User: The target is an antibiotic biosynthesis monooxygenase from Alcaligenaceae: MFVNLIYFPEIKKGKEEAFLAWFDESNRRLSSFPGFVRRTLLEPVSAGQYVGLIEHASKKTFMDMHHSPTQAELRMLGRSIFDGEPDPQFYEIVRGV

The starting nanobody is: QVQLVESGGGLVQAGGSLRLSCAASGSISSIDIAGWYRQAPGKQRELVAAITSSGTTNYADSVKGRFTISRDNAKNTVYLQMNSLKPGDTAVYYCNLLKWEWYIYKNYWGQGTQVTVSS

Structure prediction before any mutation:
């Protein structure tokens, strides 16, 4: 199981509602890709940044989605929402239920 | 590293046209997103137009129907055709490329080209 934790930069002033809608639209468009498991948005409990938790069956299925035209369009639309760029961190699940 | 050089800016009368070019020092075929941004004095930089590697485009509402972004991978160049120019389009225009490198997306920016639209 392949995991991407996306650390979102500061959201531009007045754009939080647009960010939430953009993440929901991303979920809708990306959930049909082979190997999709789950997409979750994490809000910080204290000081911090939003984190996207993306789970895929494998690195290959994730990278096929990540480099797709669909993902590129969503990334392009997201650039009007952030002050900076999302920071993806990649993991393999080695233990779990 | 990718170096970007913008050209084609200048002074033009309202209603006129300009074509901006952004020449890259390397291949742009691997570029995820190419775009043009602008910044007027005292204002924040804003997106004008963007184009994905597959050719899908996005435009600011203020320029839709007047501006066209395109890319020529053989020439490693991104273009912005600006028609029906208005004084409100006066700004420094910056080229931007988003490239996938080593598990991250990296931004490359040009130094900007001035566009001035006189009434």
């Amino acid at each position: 199981m392949f995991v991407n934790l996306i650390y979102f930069p500061e959201i531009k002033k007045g754009k939080e509602e647009a960010f939430l809608a953009w993440f929901d639209e991303s979920n809708r468009r990306l959930s049909s890709f082979p190997g999709f498991v789950r997409r979750t948005l994490l809000e910080p409990v204290s000081a911090g940044q939003y984190v996207g938790l993306i789970e895929h069956a494998s690195k290959k299925t994730f990278m096929d989605m990540h480099h797709s035209p669909t993902q590129a369009e969503l990334r392009m639309l997201g650039r009007s929402i952030f002050d900076g760029e999302p920071d993806p961190q990649f993991y393999e699940i080695v233990r779990g239920v | 590293q990718v170096q970007l050089v913008e050209s084609g800016g200048g002074l033009v009368q309202a209603g006129g046209s300009l074509r901006l070019s952004c020449a890259a020092s390397g291949s742009i075929s691997s570029i995820d997103i190419a775009g043009w941004y602008r910044q007027a004095p005292g204002k924040q930089r804003e997106l004008v137009a963007a184009i994905t590697s597959s050719g899908t485009t996005n435009y600011a509402d203020s320029v839709k129907g007047r501006f066209t972004i395109s890319r020529d991978n053989a020439k490693n160049t991104v273009y912005l055709q600006m028609n029906s120019l208005k004084p409100g389009d006066t700004a420094v225009y910056y080229c931007n490329l988003l490239k996938w490198e080593w598990y991250i997306y990296k931004n490359y920016w040009g130094q900007g080209t001035q566009v001035t639209v006189s009434s």

Where do they meet?

Reply: Mostly on a helical surface running from target Lys59 to Arg79, with Glu85 and Phe90 alongside. The nanobody's CDR1 meets target Arg75 and Met76, CDR2 lies around target Met76, and CDR3 spans the site. Numbering is sequential along each chain, not by an antibody scheme. All structures and binding outcomes here are computed, and none is measured.

User: The first round is Ile33Val + Leu98Phe + Tyr105Lys in the nanobody. Will the target be bound less tightly?

Reply: Yes, less tightly, the prediction says. Binder Ile33 rests on target Arg75 and Met76, Leu98 grazes the site, and Tyr105 hydrogen-bonds to target Arg75. Lysine might repel that arginine, but the variant has no reliable pose and the mutations cannot be separated.

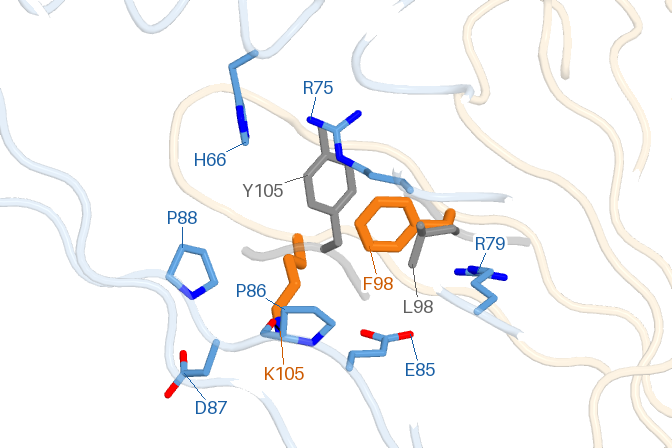
Tyr105Lys and Leu98Phe near target His66, Arg75, Arg79 and Glu85, with old side chains gray, new ones orange and target residues blue. The close-ups each come from a single predicted structure, whose polar contacts are dashed; the text follows the consensus of the predictions, so the two can differ.

User: What does Asn58Asp + Asn96Pro + Asn107Tyr do to the strength of the complex?

Reply: It is predicted to weaken it. Binder Asn58 touches target Met76, while Asn96 and Asn107 hydrogen-bond to target Arg79. The new arrangement is uncertain, though a proline side chain cannot supply such a bond.

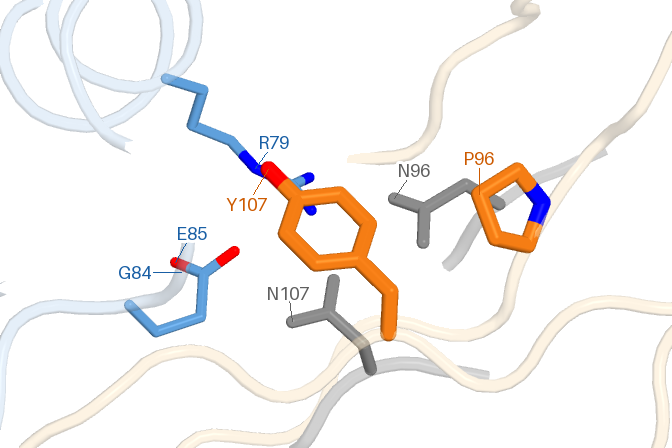
Asn107Tyr and Asn96Pro, laid onto the parent's pose, near target Arg79 and Glu85.

User: Imagine the parent with only Asn107Tyr. How would its affinity compare?

Reply: Predicted affinity is lower. The asparagine hydrogen-bonds to target Arg79 and Glu85. A bulky ring may be unable to link them, although the variant cannot be placed with confidence.

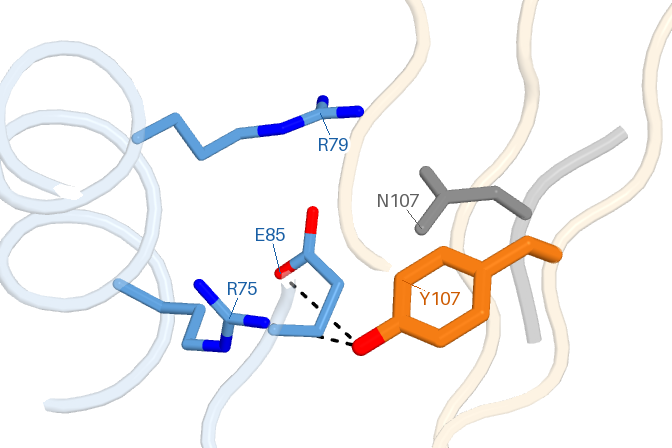
Asn107Tyr beside target Arg75, Arg79 and Glu85.

User: Will the target be held less tightly after Asp32Glu + Tyr105Thr?

Reply: Yes, a looser hold is expected. Both original residues engage target Arg75, Asp32 by a salt bridge and Tyr105 by packing and a hydrogen bond. Threonine may be too short to substitute, but no dependable structure shows which mutation matters.

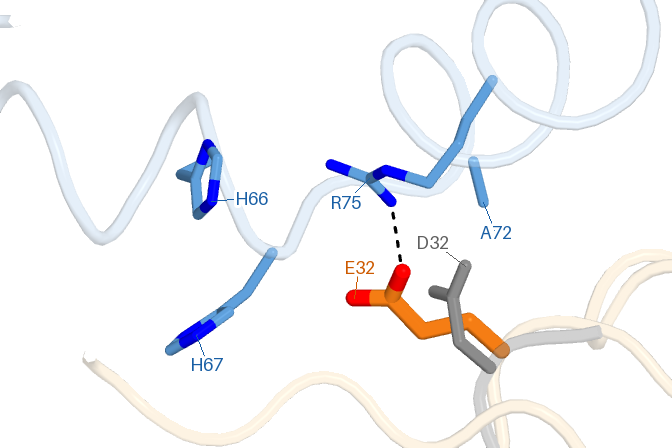
Asp32Glu near target His66, His67, Ala72 and Arg75.

User: What does Asn107His do to the complex?

Reply: It weakens the modelled complex and leaves its geometry unsettled. Both rings tried here fare worse, suggesting that the compact amide better suits target Arg79 and Glu85. The starting design is still the parent.

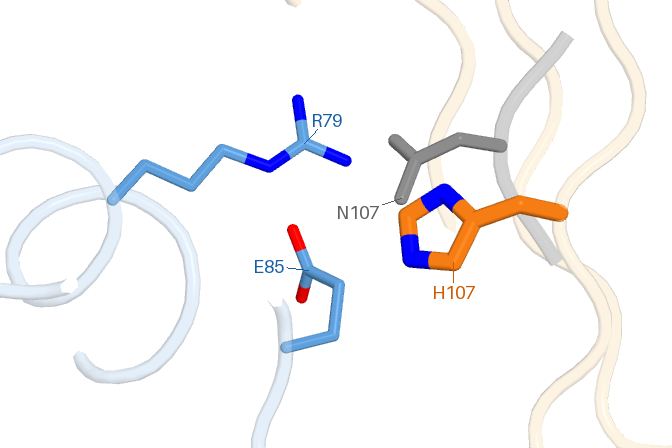
Asn107His beside target Arg79 and Glu85.

User: Suppose the only difference is Thr56Ser + Tyr105Trp. How does affinity compare?

Reply: It is predicted to be higher, and this becomes the parent. Trp105 gives up tyrosine's hydrogen bond to target Arg75 but still lies against it, bonds to target His66 and reaches His67. Ser56 loses threonine's bond to target Glu73, while binder Tyr37 gains one to target Arg79. The broader ring plausibly helps, though neither mutation is isolated.

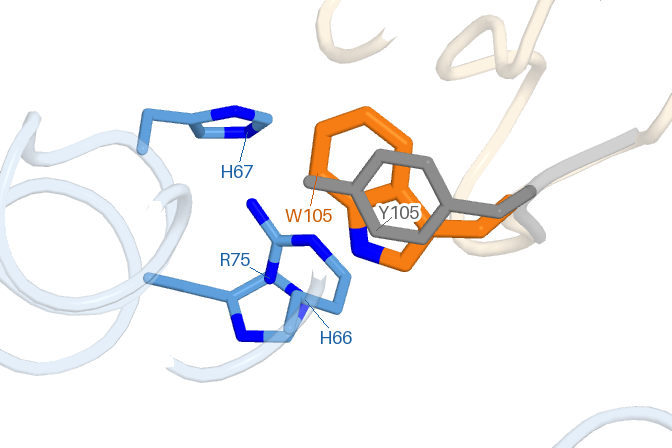
Tyr105Trp against target His66, His67 and Arg75.

User: Will binding be looser after Thr52Asn?

Reply: Yes, far looser by prediction. Thr52 in CDR2 sits against target Ala72 and Met76. That nonpolar patch probably prefers threonine's methyl group to an amide, but no trustworthy pose emerges to confirm it.

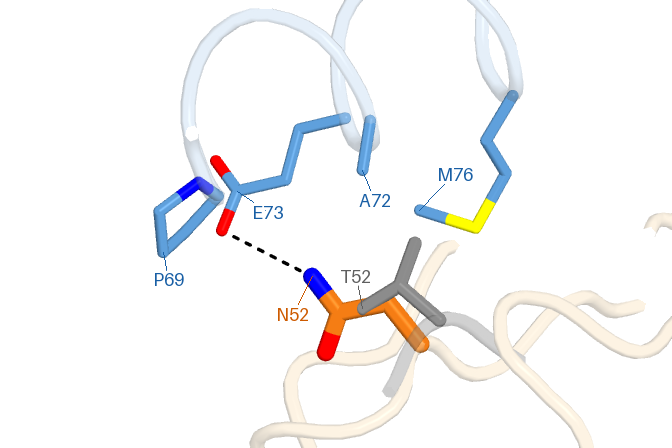
Thr52Asn near target Pro69, Ala72, Glu73 and Met76.

User: How does Asn58Leu + Leu98Thr + Trp102Gly affect the complex's strength?

Reply: It strengthens the computed complex, and all three carry forward. Leu58 extends the contact with target Met76 to Leu77, a hydrophobic match. Thr98 hydrogen-bonds to target Arg79, which leucine only brushes. Position 102 has no lasting contact before or after. The gain comes despite losses that include binder Asp32's salt bridge and Tyr37's hydrogen bond, and no single mutation can claim it.

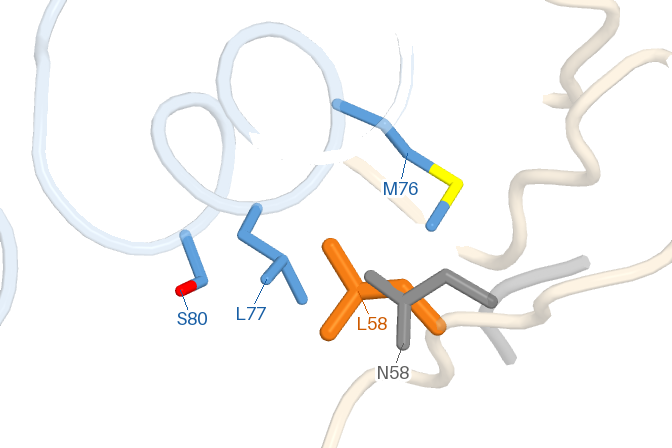
Asn58Leu beside target Met76, Leu77 and Ser80.

User: Picture this parent with Leu58Arg + Tyr103His. Where would its affinity stand?

Reply: Much lower, according to the prediction, with no clear binding geometry. Leu58 covers target Met76 and Leu77, and Tyr103 leans on target Lys59 and Met63. Both replacements are more polar, which may spoil that packing.

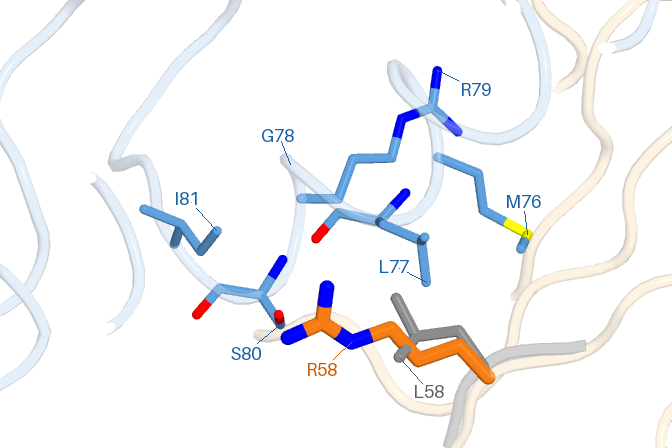
Leu58Arg, laid onto the parent's pose, near target Met76, Leu77 and Ser80.

User: Will the target be bound less tightly after Thr57Leu + Asn96Arg?

Reply: Yes, much less tightly in the model, and the nanobody sits differently. Asn96 lies at the edge of target Arg79, whereas Arg96 forms a salt bridge with target Glu73. Position 57 goes from skimming target Met76 to no stable contact. Repulsion between the arginines could explain the move.

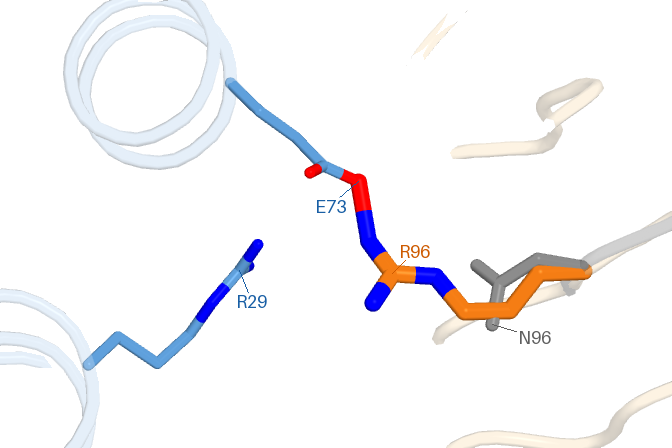
Asn96Arg with target Arg29 and Glu73, the old binder laid onto the new pose.

User: What does Ser56Asn do to binding strength?

Reply: Nothing notable is predicted. Asparagine keeps the contact with target Glu73 and adds a hydrogen bond, perhaps worth little more than the bonds to water it replaces. The parent keeps serine.

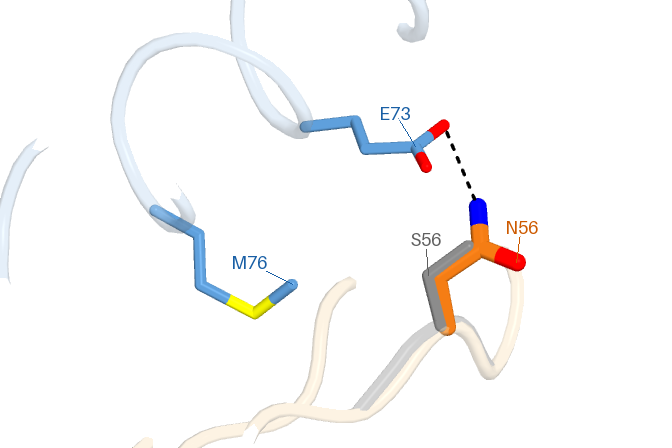
Ser56Asn beside target Glu73 and Met76.

User: Imagine Ser56Asn + Trp100Pro instead. How would affinity compare?

Reply: Computed affinity is higher, and both mutations join the parent. Asn56 still touches target Glu73. Trp100 contacts target Met63, His66 and His67, and proline retains only the last. However, binder Gly102 gains a backbone hydrogen bond to target His67, Tyr103 reaches target Phe2, and Ile31 meets target Pro69. Since Ser56Asn alone changes little, proline likely makes the difference, perhaps by reshaping CDR3.

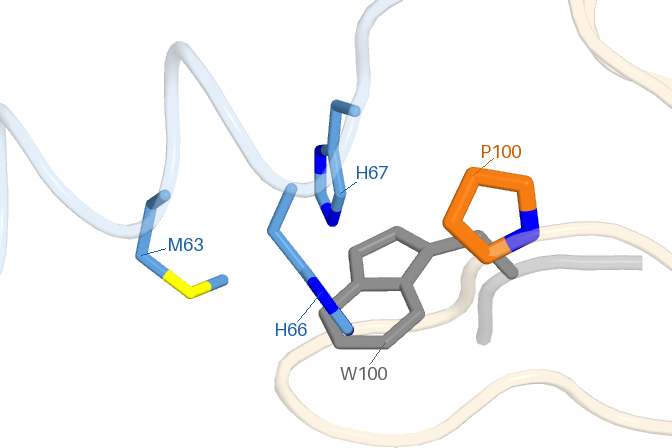
Trp100Pro near target Met63, His66 and His67.

User: Will Ile33Leu + Pro100Glu + Gly102Lys loosen the hold on the target?

Reply: Yes, the predicted hold is far weaker, with no convincing pose. Ile33 nestles among target Ala72, Arg75, Met76 and Arg79, while binder Pro100 and Gly102 engage target His67. Replacing proline and glycine may disturb the loop's shape, and altered branching at 33 may also cost something.

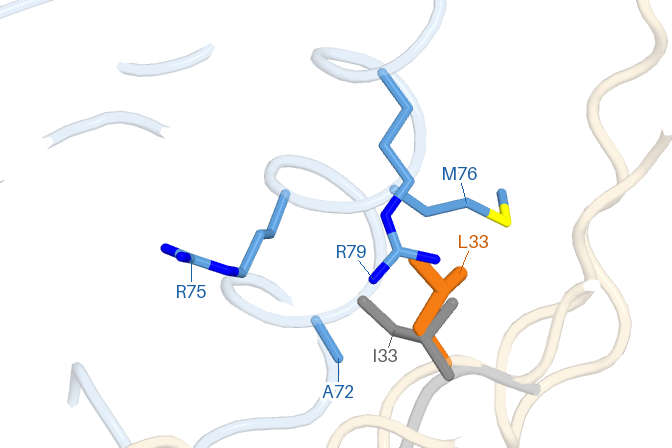
Ile33Leu, laid onto the parent's pose, among target Ala72, Arg75, Met76 and Arg79.

User: What does Ile31Val + Ile33Asn + Gly102Ala do to the complex?

Reply: It is expected to weaken it greatly. The mutations shorten the side chain on target Pro69, put a polar group by target Met76, and restrict the backbone that bonds to target His67. Any could contribute, and the variant's placement is too uncertain to say more.

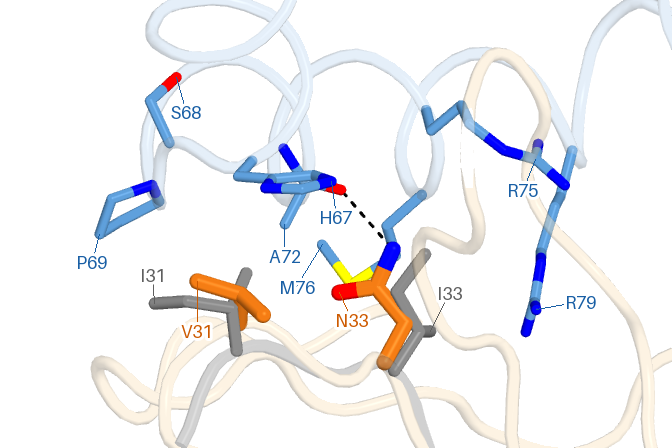
Ile33Asn and Ile31Val near target Pro69, Ala72, Arg75 and Met76.

User: Take the parent with just Tyr103Asn. How does its affinity compare?

Reply: Modelled affinity is far lower. Tyr103 fills a pocket of target Phe2, Lys59, Phe62, Met63 and Phe90, hydrogen-bonding to Lys59 and, through backbone, to target His66. Asparagine keeps only the Met63 and Phe90 contacts, and binder Ile31, Leu58 and Pro100 also lose packing. It seems too small and polar for this largely hydrophobic pocket.

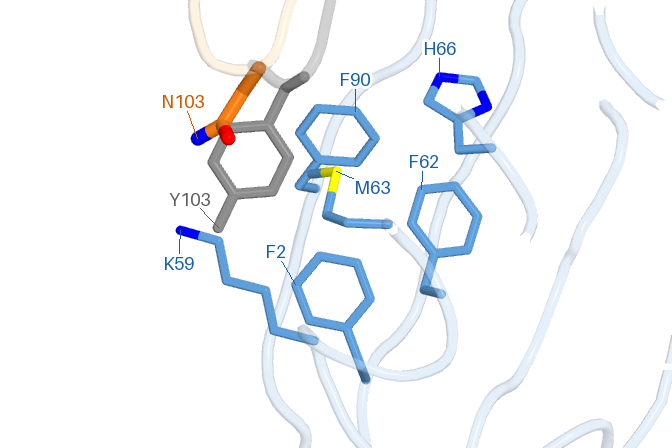
Tyr103Asn among target Phe2, Lys59, Phe62, Met63 and Phe90.

User: Will the target be bound less tightly after Tyr103Leu + Trp105Tyr?

Reply: Yes, that is the prediction. Leu103 keeps the pocket contacts without the bond to target Lys59. Tyr105 hydrogen-bonds to target His66 and Arg75 but lacks tryptophan's reach to Gln71 and Ala72. Binder Asp32 regains its salt bridge, yet Ile31, Ile33 and Leu58 lose some packing, which may outweigh it.

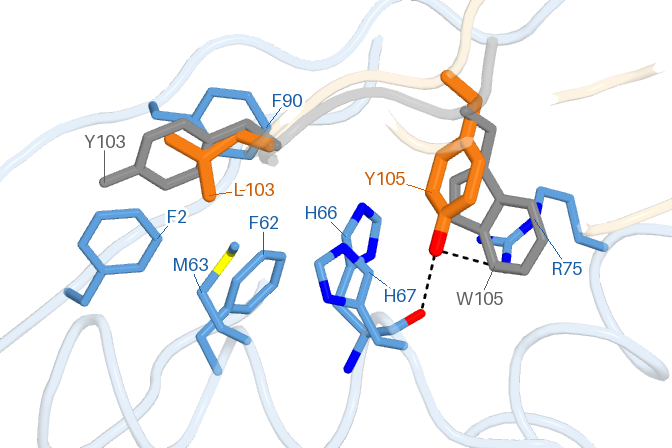
Tyr103Leu and Trp105Tyr with target Phe2, Phe62, Met63, His66, Arg75 and Phe90.

User: What does Leu58Asp do to the strength of the complex?

Reply: It sharply weakens the predicted complex. Aspartate still touches target Met76 and Leu77 but loses Ser80. Holding a charge against those nonpolar side chains probably costs it water without offering a partner.

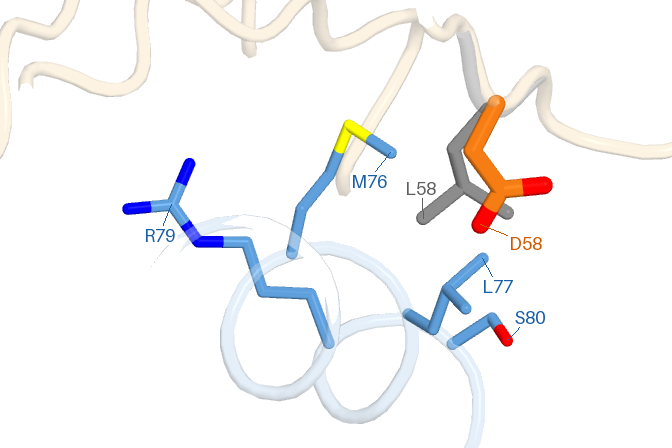
Leu58Asp beside target Met76, Leu77 and Ser80.

User: Imagine Tyr103Leu on its own. How would affinity compare with the parent's?

Reply: It is predicted to be higher, so this becomes the parent. Leucine touches the same pocket residues and keeps the backbone bond to target His66, so tyrosine's bond to target Lys59 appears dispensable. Leucine may fit more comfortably, though the contacts do not explain the gain. This also implicates Trp105Tyr in the earlier pair's decline.

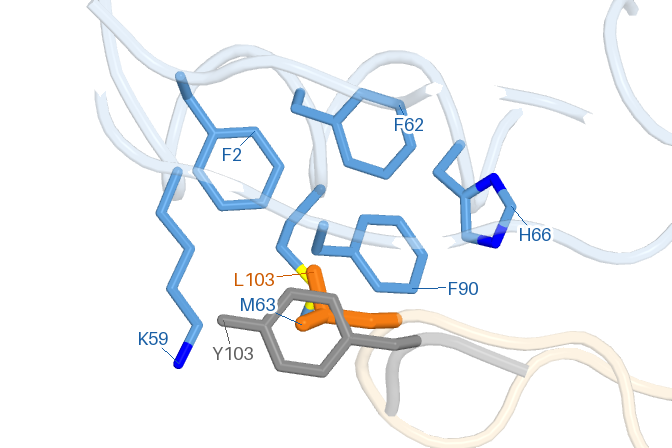
Tyr103Leu among target Phe2, Lys59, Phe62, Met63 and Phe90.

User: Will binding be less tight after Ile31Lys + Ile51Leu + Leu103Phe?

Reply: Yes, computed binding is weaker, and the parent stays. Lys31 trades target Pro69 for His67, position 51 still only skims target Met76, and Phe103 keeps leucine's contacts. Binder Thr52 and Ile104 gain contacts, while Leu58 loses target Leu77. These shifts single out no cause.

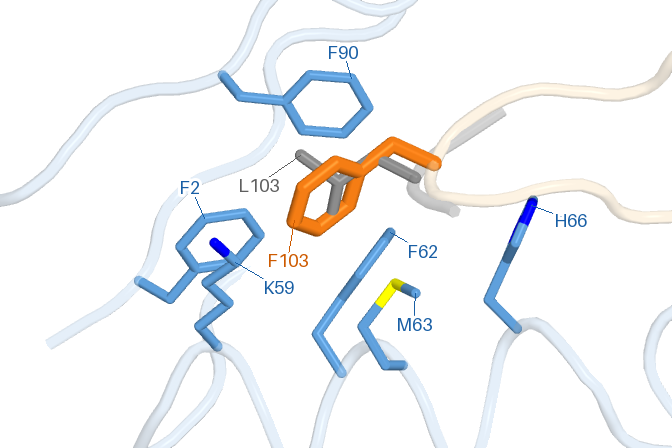
Leu103Phe among target Phe2, Lys59, Phe62, Met63 and Phe90.

User: Which design comes out best overall?

Reply: The one carrying Thr56Asn + Asn58Leu + Leu98Thr + Trp100Pro + Trp102Gly + Tyr103Leu + Tyr105Trp. It is predicted to bind far better than the start, with a confidently modelled interface.

Its sequence is: QVQLVESGGGLVQAGGSLRLSCAASGSISSIDIAGWYRQAPGKQRELVAAITSSGNTLYADSVKGRFTISRDNAKNTVYLQMNSLKPGDTAVYYCNLTKPEGLIWKNYWGQGTQVTVSS

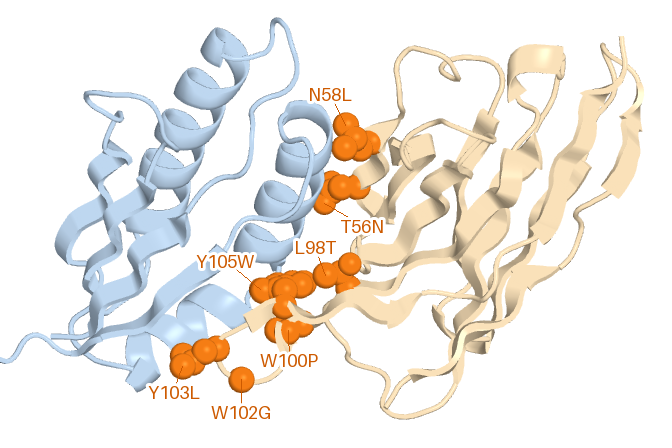
The whole final complex, with the target pale blue, the binder pale orange and side chains that differ from the start as orange spheres.

User: What does this target want from a binder?

Reply: The predictions favor hydrophobic packing in two areas: binder Leu103 in the pocket around target Phe2, Phe62, Met63 and Phe90, and binder Ile33, Thr52 and Leu58 around target Met76. Between them, they prefer tryptophan at 105, spanning target His66 to Arg75.

They also favor neutral hydrogen-bonding partners for target Arg79, supplied by binder Tyr37, Asn96 and Thr98, and a CDR3 with Pro100 and Gly102 beside target His67. Binder position 56 accepts serine or asparagine.

They disfavor charge at 58, asparagine at 52 or 103, and tyrosine or histidine at 107. Arginine at 96 and replacements for Ile33 also look risky, though that evidence comes only from combined mutations. An extra hydrogen bond or salt bridge is not expected to make up for lost packing on this surface.